Researcher: The target is an amino-acid acetyltransferase from Actinomycetes: MATGRILRALPSWFGLEEAVRDYVGDASVLPSYLAVSGSATIGVALVRRHFPESAELHLIAVHPDARGSGAGTLLLNAVEEDLRCAGVRLLQVKTIGASYEHEGYAQTRGFYRARGFLPVAEMRGLVWDGPTLLLVKVIAPDP

The starting nanobody, numbered sequentially along its chain, is: QVQLQESGGGLVQAGGSLRLSCAASGNIVVLLDMGWYRQAPGKEREFVAAIKTNGGTNYADSVKGRFTISRDNAKNTVYLQMNSLKPEDTAVYYCASTSGAYWGQGTQVTVSS

Structure prediction before any mutation:
Amino acid sequence: MATGRILRALPSWFGLEEAVRDYVGDASVLPSYLAVSGSATIGVALVRRHFPESAELHLIAVHPDARGSGAGTLLLNAVEEDLRCAGVRLLQVKTIGASYEHEGYAQTRGFYRARGFLPVAEMRGLVWDGPTLLLVKVIAPDP
Amino acid sequence: QVQLQESGGGLVQAGGSLRLSCAASGNIVVLLDMGWYRQAPGKEREFVAAIKTNGGTNYADSVKGRFTISRDNAKNTVYLQMNSLKPEDTAVYYCASTSGAYWGQGTQVTVSS
């Protein structure tokens, strides 16, 4: 419910209803994280584990009314801390590459870069016809 | 930043009941898998019960059938209903995220014989 509501409020990123339904289905089975303000769910993150050493931030989204609230950072911090405690060392994310001009995705890339994600490669035709930027964050083990 | 506050501890006779609460506060709270842990004097902290954001639960063998963990996500609160209390349950009880990232300050539970 909350995942679908949030994604449908972001049509510039999630304009295809089939894709929204796929994420909603994923939220029922993948590890999920919810940011809540009062009783309202304002953000979601979904994580996919690939190997003991590596995971993927499959989805992270914040409701537009909660932009600038810090919800995205709180979600990412919670994901990273869970993964660190589970022994995961690499967290990847796929986003739209810079050769596709879109101000919203430029902001998304900035969000990841500010939080220590490093670019690995830009590839075309991976998850869509256009460019995909693969970013990876190294998760430090417990001291 | 998640801040956790336990309440509901106290002194109770053996066979009695207590309900512990763990409230998360902040302008924005990330709902996490949460647990209750306890530490008796001179012993290591031990697992009591855990609850996932989707409601799935598990329990230490020593408390199964007597303790129930639950949550109210609208109130950002996790509960531990403790029934049929024994002197061996005497400890400081902590709520925490199961990842270990966030811990409350603890609440004392004392069960007299």
């Amino acid at each position: 419910m909350a995942t679908g509501r949030i994604l449908r409020a972001l049509p510039s990123w999630f304009g295809l209803e089939e894709a929204v339904r796929d994420y909603v289905g994923d939220a029922s089975v993948l590890p999920s994280y919810l940011a809540v303000s009062g009783s309202a769910t304002i953000g979601v993150a979904l994580v996919r584990r690939h190997f003991p050493e590596s995971a993927e931030l499959h989805l992270i989204a914040v409701h537009p009314d909660a932009r600038g609230s810090g919800a995205g950072t709180l979600l990412l911090n919670a994901v990273e801390e869970d993964l660190r405690c589970a022994g995961v060392r690499l967290l990847q994310v796929k986003t739209i590459g810079a050769s596709y001009e879109h101000e919203g995705y430029a902001q998304t890339r900035g969000f990841y870069r500010a939080r220590g994600f490093l670019p690995v490669a830009e590839m075309r035709g991976l998850v869509w016809d256009g460019p995909t930027l693969l970013l990876v964050k190294v998760i430090a083990p417990d001291p | 930043q998640v801040q956790l506050q336990e309440s509901g501890g106290g002194l109770v006779q053996a066979g009695g009941s207590l309900r512990l609460s763990c409230a998360a506060s902040g302008n924005i709270v990330v709902l996490l898998d949460m647990g209750w842990y306890r530490q008796a004097p001179g012993k290591e902290r031990e697992f009591v019960a855990a609850i996932k954001t989707n409601g799935g639960t598990n329990y230490a063998d020593s408390v199964k059938g007597r303790f129930t963990i639950s949550r109210d996500n609208a109130k950002n609160t996790v509960y531990l209903q403790m029934n049929s209390l024994k002197p061996e349950d005497t400890a400081v009880y902590y709520c925490a995220s199961t990842s270990g990232a966030y811990w409350g300050q603890g609440t004392q539970v004392t069960v007299s014989s």

Modeller: However plausible, all the structures and binding effects here are predictions, not measurements.

Researcher: What do V29W, V30Y and L32F do together?

Modeller: This variant is expected to be a far weaker binder than the start. In the starting CDR1, V29 forms a backbone hydrogen bond with target V36, V30 rests against target Y33, L74, L75 and A78, and L32 grazes target A78. The aromatic replacements may crowd this patch, but no reliable pose emerges to show how.

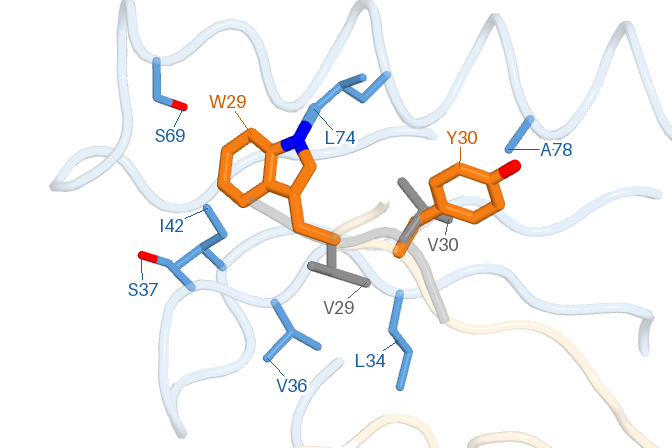
V30Y and V29W near target V36, L74 and A78, with old side chains gray, new ones orange and target residues blue. The close-ups each come from a single predicted structure, whose polar contacts are dashed; the text counts only contacts that most of the models share.

Researcher: How about V29R with V30I?

Modeller: The pair underperforms badly in silico. It adds a long, charged side chain where the binder pairs with the target's strand and enlarges its hydrophobic neighbour. With the docking uncertain, this variant cannot separate their effects.

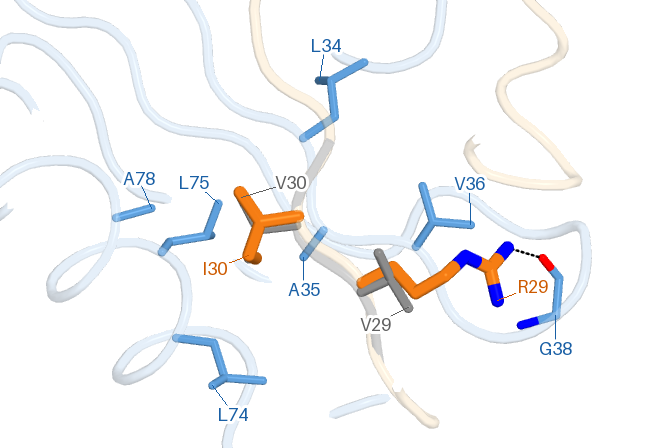
V30I and V29R near target V36, L74 and L75.

Researcher: And I28K?

Modeller: It is expected to be a much weaker binder. Binder I28 nestles among target I42, S69, A71 and L74. Lysine gives no convincing pose, probably because this largely nonpolar site suits a compact hydrophobic group and offers no partner for a charge.

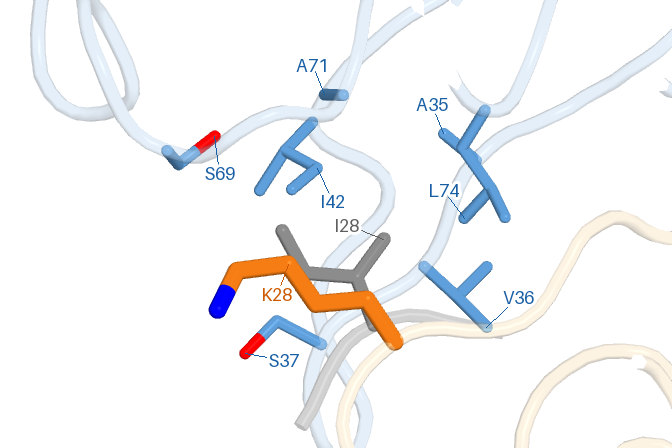
I28K among target I42, S69, A71 and L74.

Researcher: What about I28Y, V30F and S99Y?

Modeller: That variant also underperforms heavily in silico, with no dependable pose. Rings may be too bulky for the sites holding binder I28 and V30, and the hydrogen bond from CDR3's S99 to target D82 is put at risk.

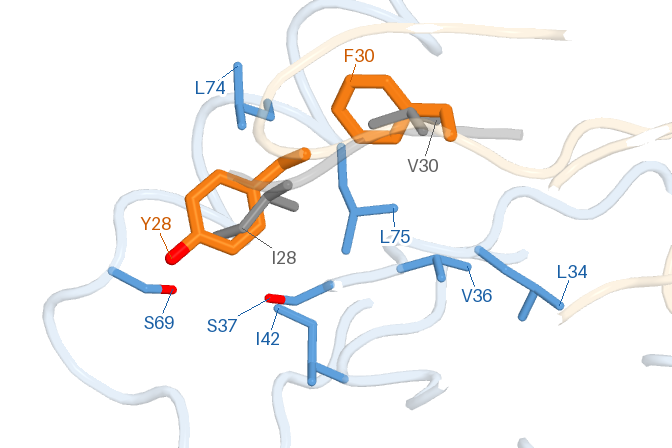
I28Y and V30F near target I42, L74 and L75.

Researcher: What does V30I do alone?

Modeller: It outperforms the start in silico and becomes the incumbent. I30 keeps valine's contacts and adds target A35, which binder I28 now touches too. The extra carbon seems to fill space between the target's strand and helix. This also points to V29R as the problem in the earlier pairing.

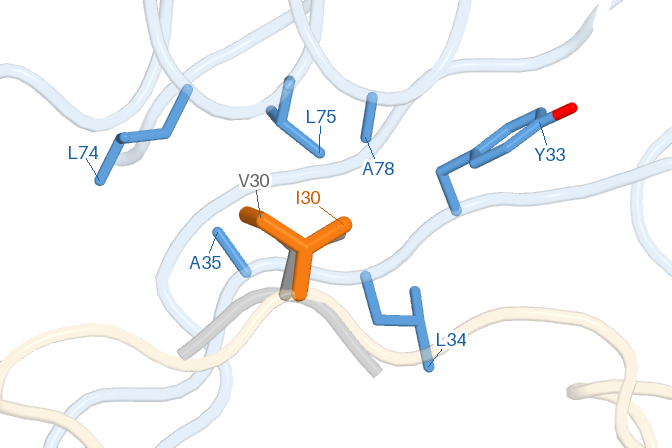
V30I among target Y33, A35, L74, L75 and A78.

Researcher: On that background, what about N27E and D33V?

Modeller: The expectation is a far weaker binder. Binder N27 only brushes target V36, S37 and G38, and glutamate loses G38. At binder position 33, valine gives up a faint contact with target S32. Such small differences don't explain the drop.

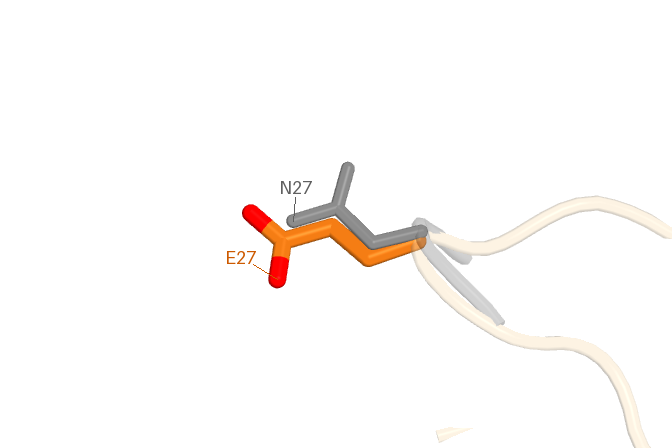
N27E, with no target residue close enough to draw.

Researcher: And D33F with A101F?

Modeller: In silico, they underperform the incumbent by a wide margin. Neither phenylalanine holds a steady contact, whereas binder A101 sat against target E81 and C85. Binder L31 stops packing on target L34, and Y102 leaves target E81. New contacts from binder N27 and L32 to target S37 and P31, respectively, suggest a shifted pose.

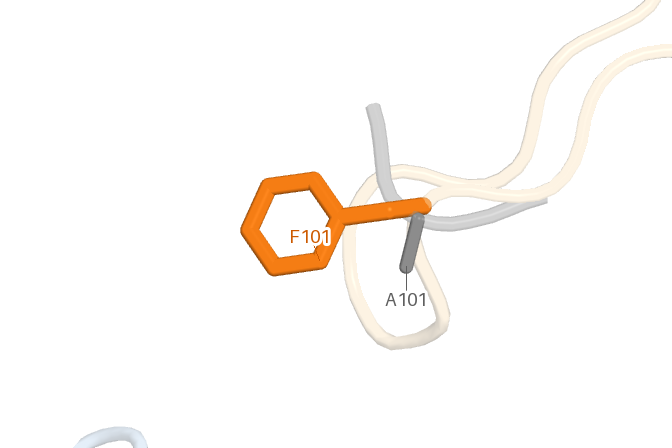
A101F, with the old binder laid onto the new pose and no target residue close enough to draw.

Researcher: How do N27Y and Y102D fare?

Modeller: This is expected to be a much weaker binder. Y27 merely skims target V36 and S37, while D102 loses the tyrosine's packing against target E81. Repulsion between the two acids may contribute.

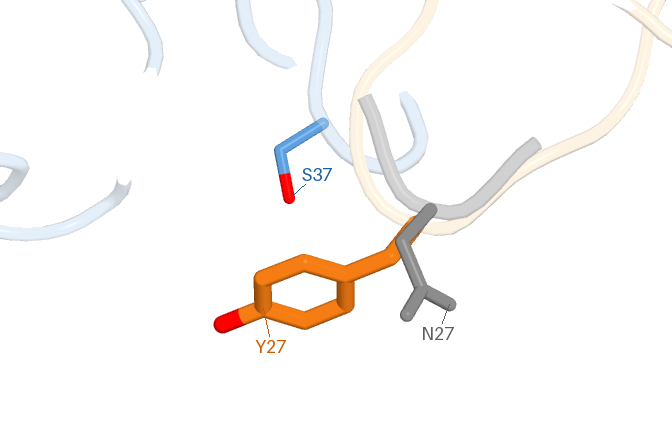
N27Y beside target S37.

Researcher: What about T53N, in CDR2?

Modeller: It underperforms in silico. Threonine hydrogen-bonds to both the backbone and side chain of target S32, and asparagine keeps only the backbone bond. It also lacks threonine's compact, branched shape, which may fit better here.

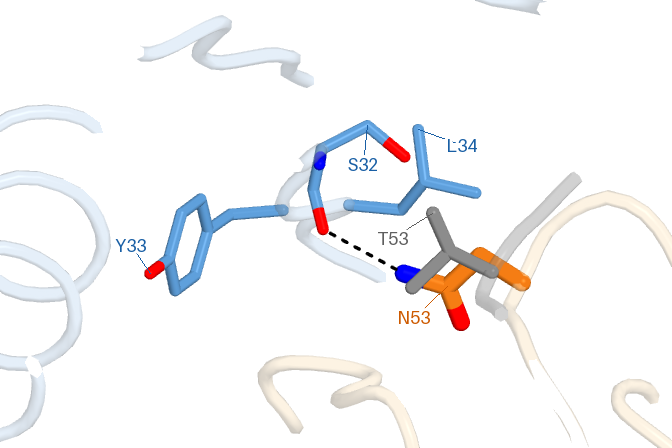
T53N near target S32, Y33 and L34.

Researcher: And L32I, N54L and Y102I?

Modeller: Together they are expected to give a weaker binder. I32 touches target Y33 just as leucine does. L54 trades a hydrogen bond to the backbone of target S28 for packing on target A27 and S32. I102 loses target E81, and binder I28 loses target A35. Any of these losses could matter.

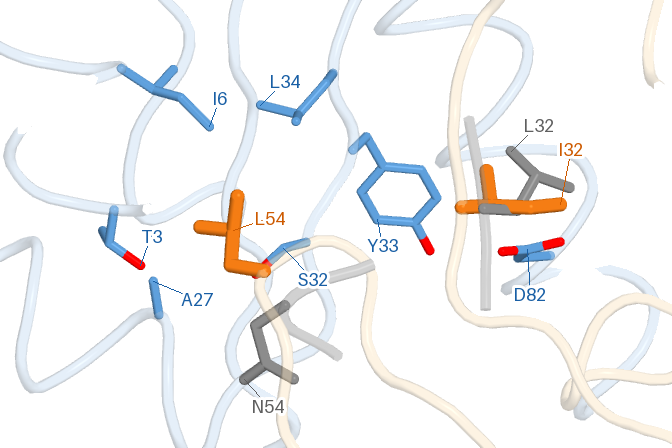
N54L and L32I near target A27, S32 and Y33.

Researcher: What happens with V29I and A101K?

Modeller: The variant underperforms sharply in silico. I29 retains the backbone bond to target V36, but K101 loses target C85 and touches E81 without forming a salt bridge. Binder N76 gains a hydrogen bond to the backbone of target G38, yet CDR1 loosens: I28 leaves target A35, and I30 and L32 leave target Y33.

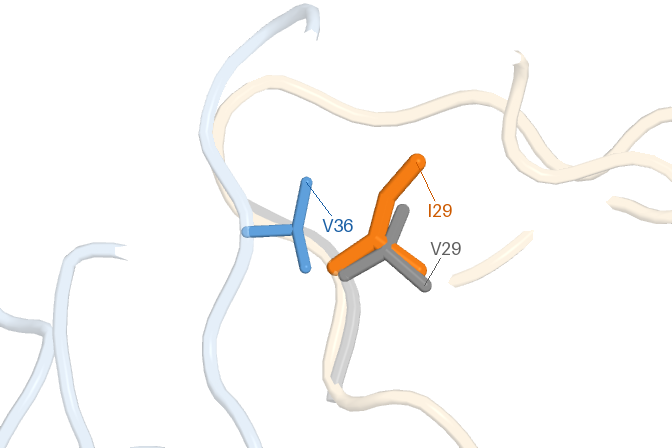
V29I beside target V36.

Researcher: How about I28P with S99D?

Modeller: A far weaker binder is expected. Proline loses target A35 and S69, and binder I30 and L31 lose packing on the target's strand. D99 replaces a hydrogen bond to target D82 with a close, probably repulsive, like charge. Binder A101 gains contact with D82, apparently too little to compensate.

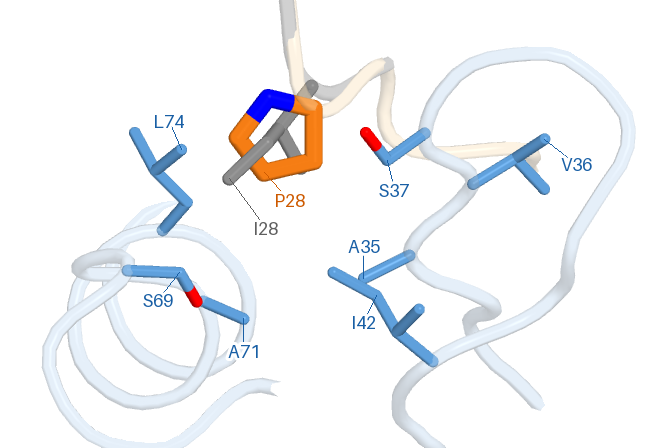
I28P among target A35, I42, S69, A71 and L74.

Researcher: And N27H, N54S and A101R?

Modeller: They underperform severely in silico, and the binder cannot be placed with confidence. Serine may be too short for N54's bond to target S28, or arginine too large for A101's spot by target E81 and C85, but the cause is unresolved.

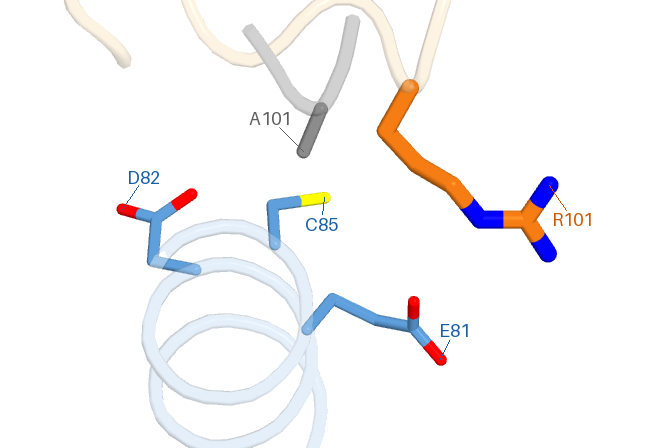
A101R near target E81, D82 and C85.

Researcher: What about N27R and Y102W?

Modeller: This variant is expected to be a stronger binder and becomes the incumbent. R27 reaches the backbone of target S69 with a hydrogen bond, where asparagine made only glancing contacts. W102 keeps target E81 and extends to A78. Either gain, or both, may outweigh binder L31's lost packing on target L34.

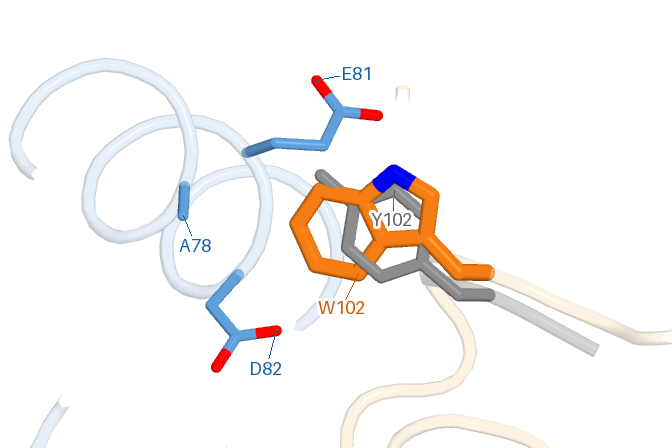
Y102W near target A78, E81 and D82.

Researcher: And L31I, T53V and W102R on top of that?

Modeller: The combination outperforms the incumbent in silico and replaces it. I31 keeps the backbone bond to target L34 and the contact with V36, and restores packing on L34. V53 packs on target S32 and L34 without a hydrogen bond, hinting that shape matters more than polarity there. R102 swaps tryptophan's packing for a salt bridge with target E81, although binder A101 loses target C85. No mutation can be credited alone.

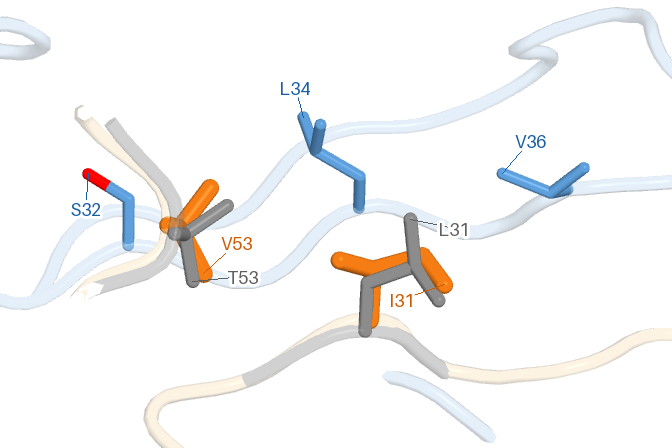
L31I and T53V near target S32, L34 and V36.

Researcher: Which design is best overall?

Modeller: That one, carrying N27R, V30I, L31I, T53V and Y102R relative to the start. It is expected to be a far stronger binder than the start, and its interface is predicted with confidence: QVQLQESGGGLVQAGGSLRLSCAASGRIVIILDMGWYRQAPGKEREFVAAIKVNGGTNYADSVKGRFTISRDNAKNTVYLQMNSLKPEDTAVYYCASTSGARWGQGTQVTVSS

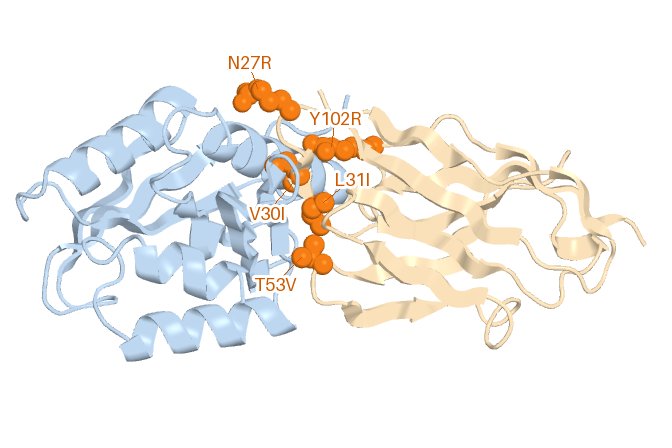
The final complex, with the target pale blue, the binder pale orange and side chains that differ from the start as orange spheres.

Researcher: So what does this target want from a binder?

Modeller: The predictions favor a CDR1 that pairs its backbone with target L34 and V36 through binder positions 31 and 29. Isoleucines at 28 and 30 fill the hydrophobic surface between that strand and the helix bearing target A71 to A78. Around this core, they favor a compact, branched residue at binder 53, hydrogen-bond donors at 27 and 54, and a CDR3 that complements target E81 and D82 with serine at 99, alanine at 101 and arginine at 102.

They argue against lysine at binder 28 and arginine at 29. On less direct evidence from combined mutations, they also disfavor aromatics at 28 to 30, proline at 28, large side chains at 101, and acids facing the target's acidic helix.